Client: How does a nanobody grip a site where exposed backbone and small hydrophobic patches lie among charged side chains? My target is a bacterial 2-oxoacid dehydrogenase acyltransferase catalytic domain-containing protein.

Target sequence: MAESMQQAPHFYVTHEYAVGALVDRRKEINTLLAEEDKLSVNDFVVRAVALSLLEFPNLNASLDLKNSTIIYHGEINVGIAVAVENGLLTVVTRNTDQKSIHQISAELKSMVKRAREGKVRPEDIEGSTFTISNLGMYDVDQFTAIINPPEAAILAVGSAVQVPVVINGEIRIGTQMKATISVDHRISDGAEGARYLQALAKYIEEPLRLLF

Starting nanobody: QVQLQESGGGLVQAGGSLRLSCAASGRVDGIYFMGWYRQAPGKEREFVATIRSSGRTNYADSVKGRFTISRDNAKNTVYLQMNSLKPEDTAVYYCAALKVEPRGGGPGGIGMMYWGQGTQVTVSS

Here is the predicted structure of the unmutated complex.
Amino acid sequence: MAESMQQAPHFYVTHEYAVGALVDRRKEINTLLAEEDKLSVNDFVVRAVALSLLEFPNLNASLDLKNSTIIYHGEINVGIAVAVENGLLTVVTRNTDQKSIHQISAELKSMVKRAREGKVRPEDIEGSTFTISNLGMYDVDQFTAIINPPEAAILAVGSAVQVPVVINGEIRIGTQMKATISVDHRISDGAEGARYLQALAKYIEEPLRLLF
Amino acid sequence: QVQLQESGGGLVQAGGSLRLSCAASGRVDGIYFMGWYRQAPGKEREFVATIRSSGRTNYADSVKGRFTISRDNAKNTVYLQMNSLKPEDTAVYYCAALKVEPRGGGPGGIGMMYWGQGTQVTVSS
């Protein structure tokens, strides 16, 4: 992490998402599921991130400093930072764009359980191409995350909060969530980061797209 | 950054005992756990036992009650006492250390798994 800050100039862009539909969809689906199969908001976010990356290969890339080249991966393997006893450990879902929310949820539950019990498999923590850090459970509004070298980018996800919003000229209660992308400026730029966050909004704000 | 050296493998009759040792050296700060994994011929490497920096231990179901992991903090060494050995325990045993990299601006996110060279354990029937 310190090496990333010293060698990679980070560019940061924040986008605010209306997540009311996502929260409602999660609640509806969970009424149909056994307790052990219930979905989290993060399961939806992970799926949305993976699908959005399909059009943004620079953000799923890695920098090979030794050979001064950019590695474009054939897979989208999303790393998810999880809390363990003495810090965060990143667990990796593989081919995340090819998995249903249910498959992602089940794999994450297994990997998180192993991580917290100290029973990590090597494949649980290796091979990430893009990382999500979600601090929403700590009431964090927004934050910037440090890129995990050699990855090109990382997404920092804040809390979903209820606030007044204007919809069709009327004040209503909206559920809003901020996410900040950190981008290695040697591989991509702020405009691409911003476009990625716009593409992500289509899935986050219209979660039925994640079920097709 | 972390070097691991195993010792103590060998050949033993079923029902016997062995004690494996793993000494850690180098940059040993930030280790979340140390422990043992094993790989039988034709199989994937599997979890056996770990001891966390807090002292908590975890075991694979297949070895609970027969294997005991312990740590000597003064020597940065972990031990695996293997009792009541079965032919199914035959494998190459690898010492492992998982190092977490805490960050000043937030919790650590990068896990690094370090491995020893492996030591053969063979249990004859």
């Amino acid at each position: 992490m310190a090496e990333s800050m010293q060698q990679a100039p980070h560019f940061y862009v924040t986008h605010e998402y209306a997540v009311g539909a996502l929260v409602d969809r999660r609640k509806e689906i969970n009424t149909l599921l056994a307790e052990e199969d219930k979905l989290s908001v993060n399961d939806f976010v992970v799926r949305a991130v993976a699908l959005s990356l399909l059009e943004f290969p620079n953000l799923n890339a890695s920098l090979d400093l030794k050979n001064s080249t950019i590695i474009y991966h054939g897979e989208i393997n999303v790393g998810i930072a999880v809390a363990v006893e003495n810090g965060l450990l990143t667990v990796v879902t593989r081919n995340t764009d090819q998995k249903s929310i249910h498959q992602i949820s089940a794999e994450l539950k297994s990997m998180v359980k192993r991580a917290r019990e100290g029973k990590v498999r090597p494949e649980d923590i290796e091979g990430s191409t893009f990382t999500i850090s979600n601090l929403g459970m700590y009431d964090v509004d927004q934050f910037t995350a440090i890129i995990n070298p050699p990855e090109a980018a990382i997404l920092a996800v804040g809390s979903a909060v209820q606030v007044p919003v204007v919809i069709n000229g009327e004040i209503r209660i909206g559920t809003q969530m901020k996410a900040t992308i950190s981008v290695d400026h040697r591989i991509s730029d702020g405009a691409e980061g911003a476009r990625y966050l716009q593409a992500l909004a289509k899935y986050i704000e219209e979660p039925l797209r994640l079920l097709f | 950054q972390v070097q691991l050296q195993e010792s103590g493998g060998g050949l033993v009759q079923a029902g016997g005992s062995l004690r494996l040792s793993c000494a850690a050296s180098g940059r040993v700060d930030g280790i979340y756990f140390m422990g043992w994994y094993r790989q039988a011929p034709g199989k994937e490497r599997e979890f056996v036992a770990t001891i966390r920096s807090s002292g908590r231990t975890n075991y694979a179901d297949s070895v609970k009650g027969r294997f005991t992991i312990s740590r000597d903090n003064a020597k940065n060494t972990v031990y695996l006492q293997m009792n009541s050995l079965k032919p199914e325990d035959t494998a190459v045993y690898y010492c492992a250390a998982l190092k977490v990299e805490p960050r000043g601006g937030g919790p650590g996110g990068i896990g690094m798994m370090y491995w020893g060279q492996g030591t053969q354990v063979t249990v004859s029937s």

Consultant: It has to cover the hydrophobic surface while offering hydrogen bonds to the polar groups it shields from water. Every structure and outcome here is an in silico prediction, not a measurement.

Client: The first step is Phe33Tyr + Gly108Ser. In the binder's CDR1, Phe33 rests on target Gly118 and Val120, while Gly108 in CDR3 has no lasting contact.

Consultant: The pair is disfavored by the calculation, so the start remains the incumbent. Tyr33 keeps the same partners and Ser108 hydrogen-bonds to the backbone of target Ile146, but binder Ser54 loses its bond to target Glu85. Either substitution could be responsible.

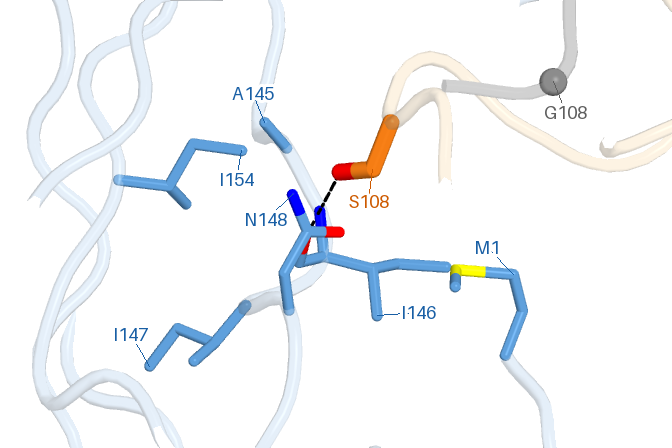
Gly108Ser near target Ile146 and Asn148, with the old binder overlaid on the new pose, old side chains in gray, new in orange and target residues in blue. Each close-up shows one of several predicted models, with close polar atoms joined by dashes; a bond that most other predictions lack is treated as absent in the text.

Client: What about Tyr32Val + Val100Ala? Tyr32 in CDR1 lies against target Val84 and Glu85 and bonds to the target backbone at Ala115 and Arg116. Val100 in CDR3 touches target Gly87.

Consultant: This comes out far behind in the prediction, with no reliable pose. Both side chains shrink and the tyrosine hydroxyl disappears, so lost packing and hydrogen bonding are plausible causes.

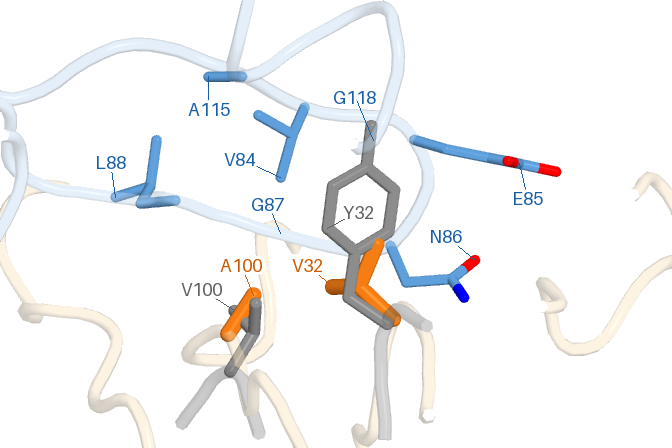
Tyr32Val + Val100Ala beside target Val84, Glu85, Gly87 and Ala115.

Client: And Leu98Ile? This CDR3 leucine sits against target Leu89 and Val120.

Consultant: It underperforms badly in silico, and the binder cannot be placed with confidence. Isoleucine is similarly hydrophobic but branches nearer the backbone, which suggests that shape matters at this patch.

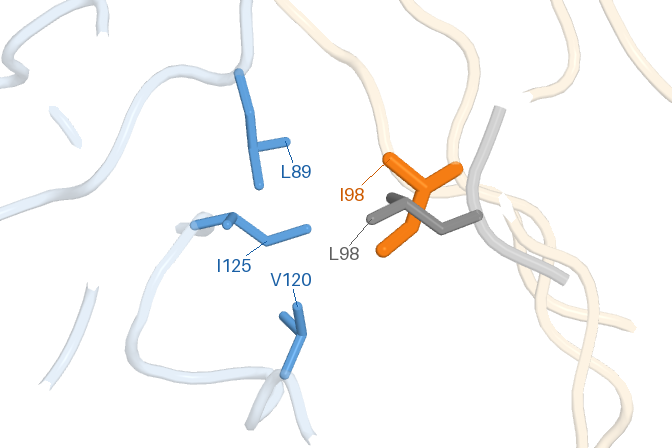
Leu98Ile with target Leu89, Val120 and Ile125.

Client: Next is Arg103Gly, at a CDR3 position with no steady partner on the target.

Consultant: That is expected to hurt. The glycine has no partner either. Binder Gly111 gains a backbone bond to target Leu88, but binder Ser54, Leu98 and Gly109 lose contacts with target Glu85, Val120 and Thr90, respectively. A more flexible loop may settle differently.

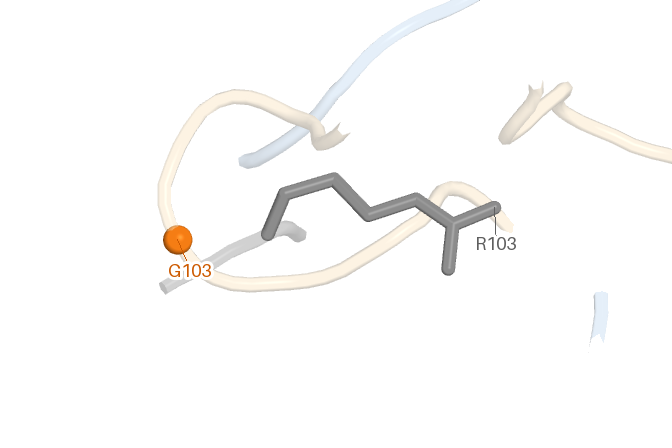
Arg103Gly, with the old binder overlaid on the new pose.

Client: How does Tyr32Asn + Arg52Phe fare? Tyr32 has the contacts described, and Arg52 in CDR2 touches target Glu117 and bonds to the backbone of target Arg116.

Consultant: It is predicted to destabilize the complex. The pose shifts, with Asn32 bonding to the backbone of target Glu85 and Phe52 covering target Glu85, Glu117 and Gly118. Asparagine probably cannot match the tyrosine's reach, though this step does not separate the substitutions.

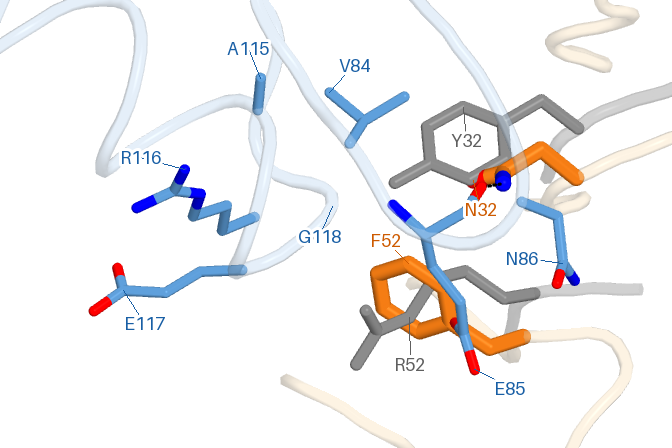
Tyr32Asn + Arg52Phe among target Glu85, Arg116, Glu117 and Gly118.

Client: Consider Arg52Lys + Leu98Met, replacing that same arginine and the leucine on target Leu89 and Val120.

Consultant: The calculation strongly disfavors it and gives no trustworthy pose. Preserving charge and hydrophobicity is apparently not enough, but either substitution could be at fault.

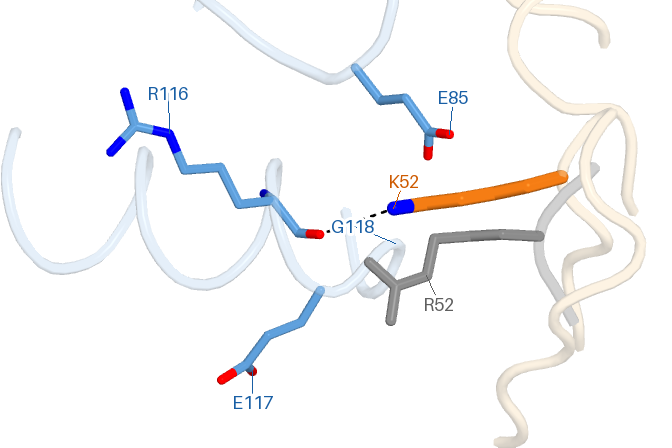
Arg52Lys near target Glu85, Arg116 and Glu117.

Client: What of Phe33Thr + Ser54Tyr? Phe33 covers target Gly118 and Val120, and Ser54 in CDR2 bonds to target Glu85.

Consultant: They are expected to hurt greatly. Without a dependable structure, I can only suggest that threonine leaves the patch uncovered or that tyrosine crowds the serine's place.

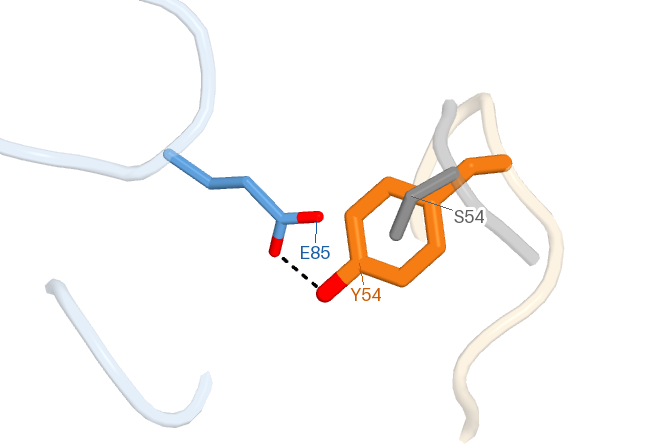
Ser54Tyr beside target Glu85.

Client: Then comes Thr50Pro + Gly108Leu. Thr50 in CDR2 bonds to the backbone of target Gly118, while Gly108 has no regular partner.

Consultant: This falls far behind in the prediction, and no convincing pose emerges. Proline lacks both threonine's hydroxyl and a backbone NH, and leucine may be too bulky for its place in the loop.

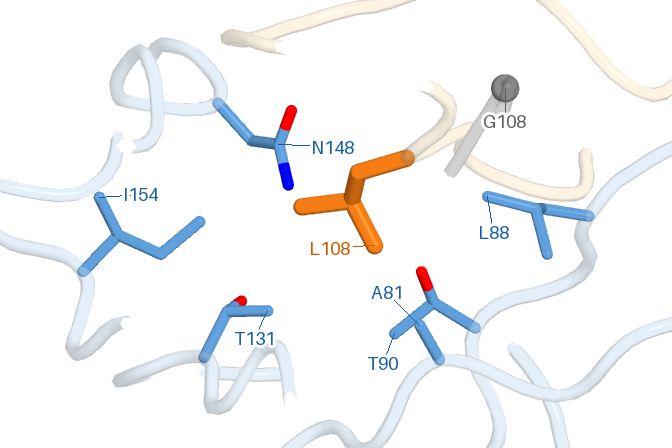
Gly108Leu among target Leu88, Thr90, Asn148 and Ile154.

Client: And Ile110Lys, where the CDR3 isoleucine leans on target Asn148?

Consultant: It outperforms the start in silico and becomes the incumbent. Lys110 keeps that contact and adds a salt bridge to target Glu151. Its hydrocarbon stem probably supplies the packing while its charged tip reaches the acid. Elsewhere, binder Glu44 no longer sits close to the like charge of target Glu123.

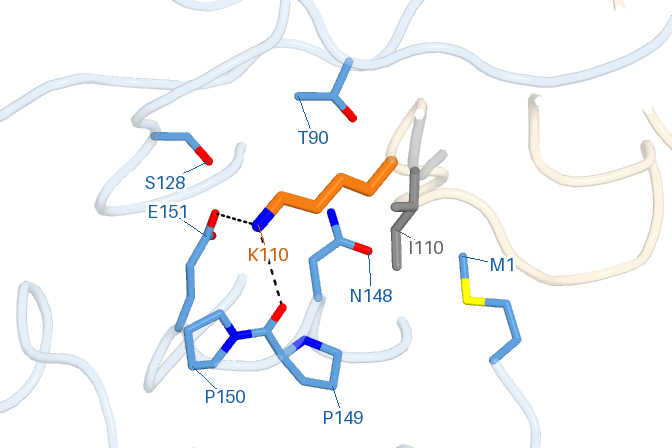
Ile110Lys with target Asn148, Pro149 and Glu151.

Client: From there, what does Arg52Phe + Glu101Gly do? Arg52 now forms a salt bridge with target Glu85 and contacts target Arg116, Glu117 and Gly118. Glu101 in CDR3 pairs backbone to backbone with target Leu88.

Consultant: The calculation favors it, and both substitutions carry forward. Phe52 lies on target Glu117 and Gly118, binder Arg56 takes up a bond to the backbone of target Arg116, and Gly101 keeps the backbone pairing. Some hydrogen bonds to target Glu85 are lost. A flat ring may suit the surface around a glycine, or Gly101 may relax the loop; their shares are unknown.

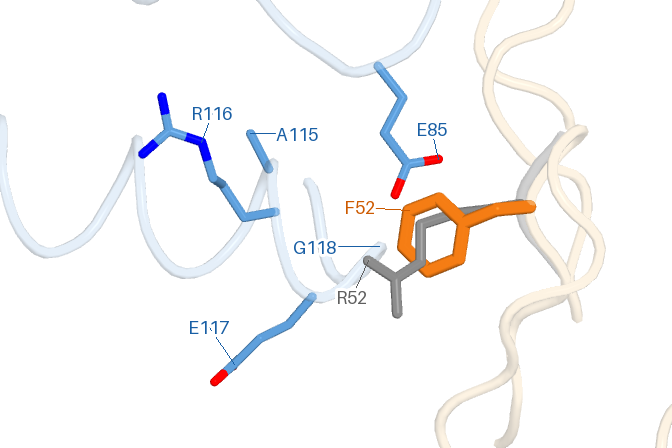
Arg52Phe beside target Arg116, Glu117 and Gly118.

Client: What about Met112Glu? That CDR3 methionine only grazes target Ile125.

Consultant: The prediction is essentially unchanged, so the incumbent stays. Glu112 finds no steady contact, as might be expected at the edge of an interface.

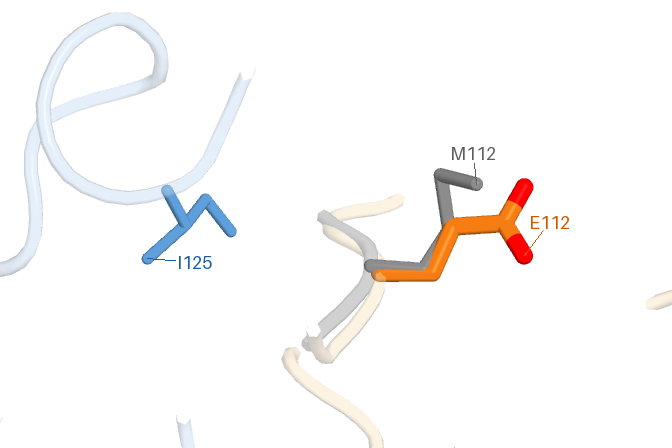
Met112Glu near target Ile125.

Client: Next is Phe33Leu + Gly105Val. Phe33 still covers target Gly118 and Val120, and Gly105 in CDR3 brushes target Met1.

Consultant: The pair underperforms in silico. Val105 reaches target Phe143, but Leu33 retains only target Gly118. Losing the ring's contact with the valine is a plausible cause, although the loop substitution could contribute.

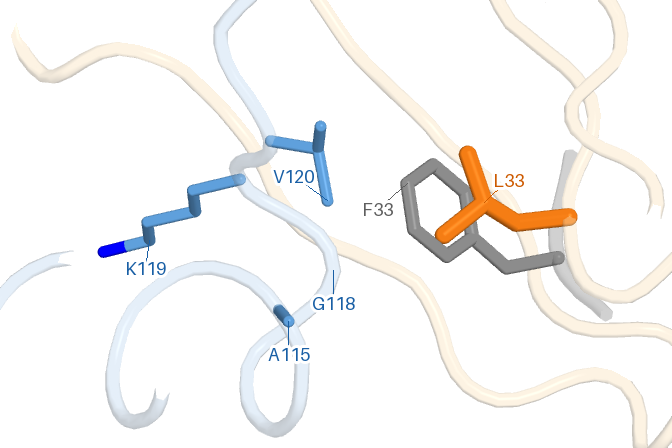
Phe33Leu with target Gly118, Lys119 and Val120.

Client: How about Pro107Gly + Met112Glu? Pro107 in CDR3 lightly touches target Met1 and Ile146, as Met112 does target Ile125.

Consultant: This is predicted to stabilize the complex and becomes the incumbent. Gly107 skims a wider area, including target Leu88, Ser133 and Ile154, while Glu112 stays marginal. The backbones of binder Gly106 and Gly108 gain bonds to target Ile146 and Thr90, respectively, though binder Lys110 loses its salt bridge. Since Met112Glu alone is neutral, the gain probably comes from Pro107Gly letting the loop lie closer.

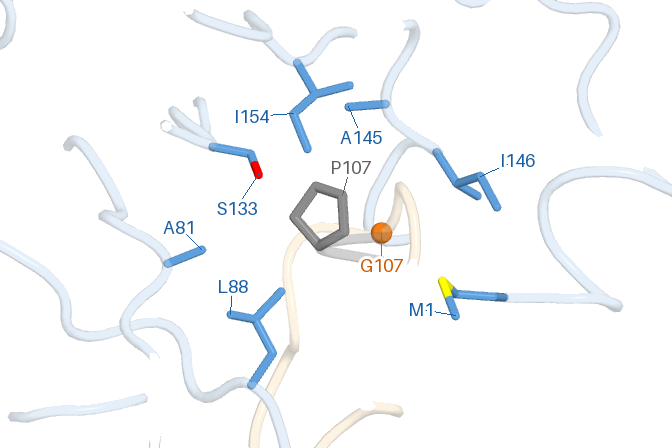
Pro107Gly among target Met1, Leu88, Ser133, Ile146 and Ile154.

Client: And Gly108Ser by itself? The glycine's backbone now bonds to target Thr90 and Asn148.

Consultant: It comes out about level in the prediction and is not kept. Serine engages both partners, while binder Lys110 loses a bond to the backbone of target Pro149. A small side chain seems tolerable, which casts suspicion on Phe33Tyr in the first step, although the surrounding loop differs.

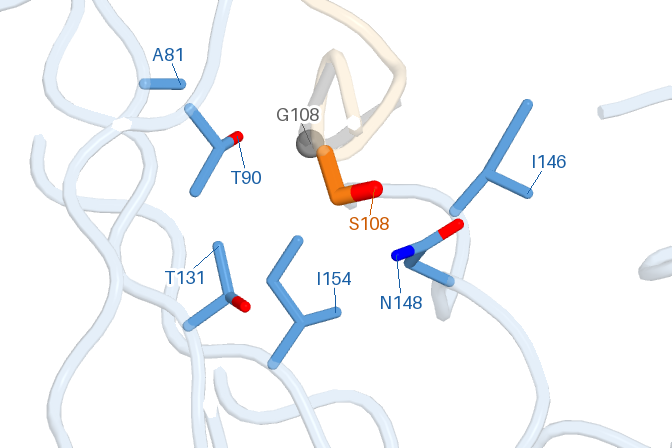
Gly108Ser beside target Thr90, Ile146 and Asn148.

Client: What does Tyr32Val do alone? The tyrosine now lies along target Val84, Glu85 and Asn86 and bonds to the backbone of target Ala115.

Consultant: It is disfavored by the calculation. Val32 touches only target Asn86, and binder Ile31 loses its backbone bond to that residue. The long ring and its hydroxyl appear to link two stretches of the target that valine cannot span.

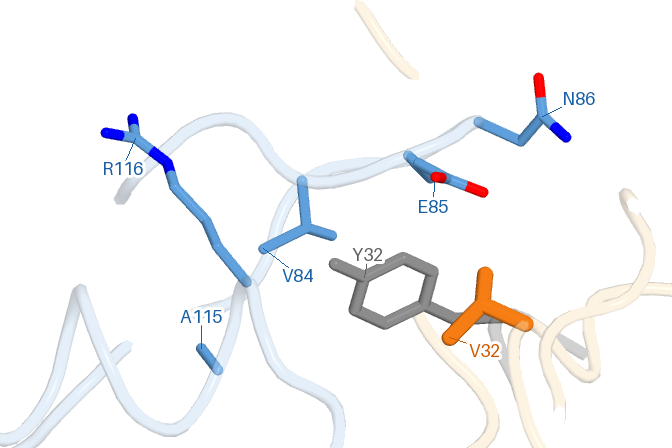
Tyr32Val with target Val84, Glu85, Asn86 and Ala115.

Client: Take Gly106Met + Gly111Phe in CDR3. Gly106 pairs with the backbone of target Ile146, and Gly111 just reaches target Leu89 and Ile125.

Consultant: Together they are predicted to destabilize the complex severely. Met106 keeps the pairing and adds target Phe143, while Phe111 meets target Leu89, Thr90 and Ile125. However, binder Ile31, Phe52 and Leu98 lose contacts, so the added bulk may pry other parts of the interface away.

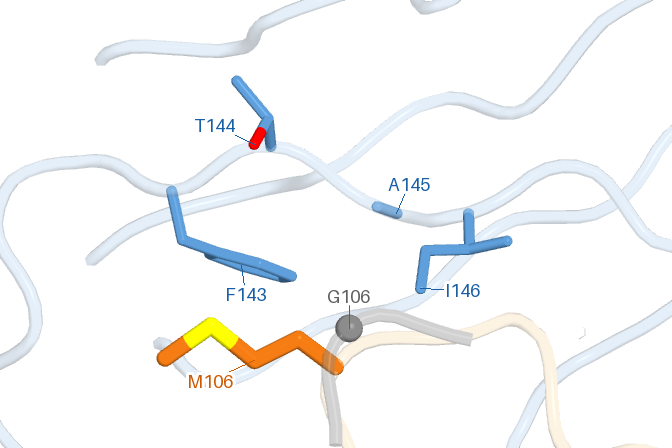
Gly106Met near target Phe143 and Ile146.

Client: What about Phe52His + Asn58Asp in CDR2? Phe52 spans target Arg116 to Gly118, and Asn58 bonds to the backbone of target Glu117.

Consultant: That underperforms by a wide margin in silico. His52 merely grazes target Glu85, and Asp58 touches target Glu117 without the hydrogen bond. Aspartate cannot donate that bond and brings like charges together, which may compound the lost ring packing.

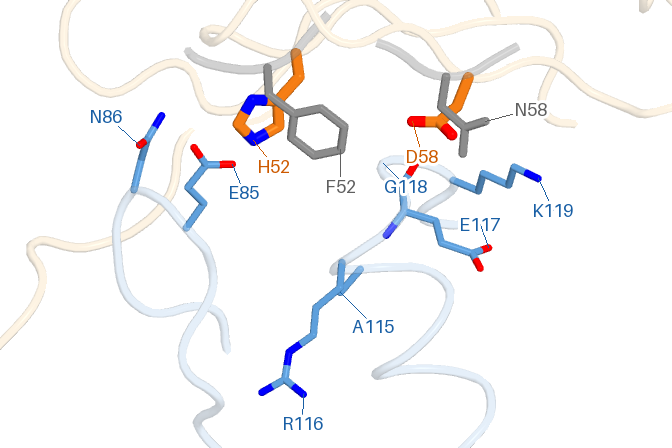
Phe52His + Asn58Asp beside target Glu85, Glu117 and Gly118.

Client: And Gly101Thr, at the glycine paired with the backbone of target Leu88?

Consultant: It is expected to hurt. The pose shifts, the pairing disappears, and binder Leu98 leaves target Leu89. Glutamate also makes that pairing, so the likely trouble is threonine's branching near the backbone, not simply having a side chain.

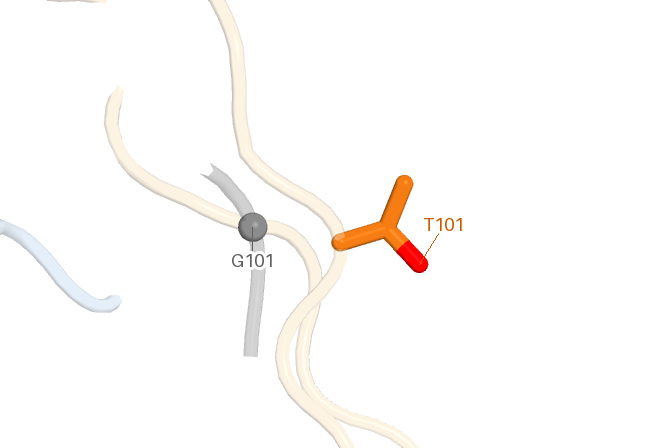
Gly101Thr, with the old binder overlaid on the new pose.

Client: Which design is best overall?

Consultant: The incumbent carrying Arg52Phe + Glu101Gly + Pro107Gly + Ile110Lys + Met112Glu comes out far ahead of the start in the prediction, with a confidently modelled interface.

Its sequence: QVQLQESGGGLVQAGGSLRLSCAASGRVDGIYFMGWYRQAPGKEREFVATIFSSGRTNYADSVKGRFTISRDNAKNTVYLQMNSLKPEDTAVYYCAALKVGPRGGGGGGKGEMYWGQGTQVTVSS

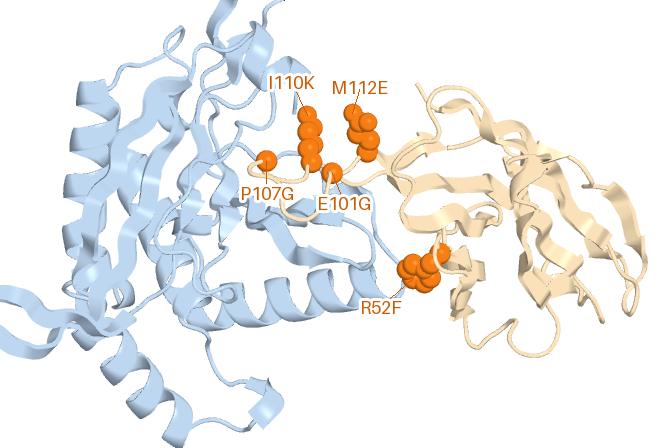
The whole final complex, with the target pale blue, the binder pale orange and side chains that differ from the start as orange spheres.

Client: So what does this target want from a binder?

Consultant: The predictions favor well-fitted side chains along the target's Val84 to Leu89 and Ala115 to Val120 stretches. On the binder, that means tyrosine at 32 for packing and a hydrogen bond, and leucine at 98 for its shape. Paired substitutions suggest, less directly, phenylalanines at 33 and 52, with Thr50 and Asn58 bonding to exposed target backbone.

In CDR3, they favor a glycine-rich loop whose own backbone bonds to target Leu88, Thr90 and Ile146, along with arginine at binder position 103 and lysine at 110. Binder position 112 tolerates methionine or glutamate, and 108 tolerates serine. The calculations argue against shrinking the CDR1 rings, branching near the backbone at 98 or 101, and adding bulk at 106 and 111 together, even when that bulk makes new contacts.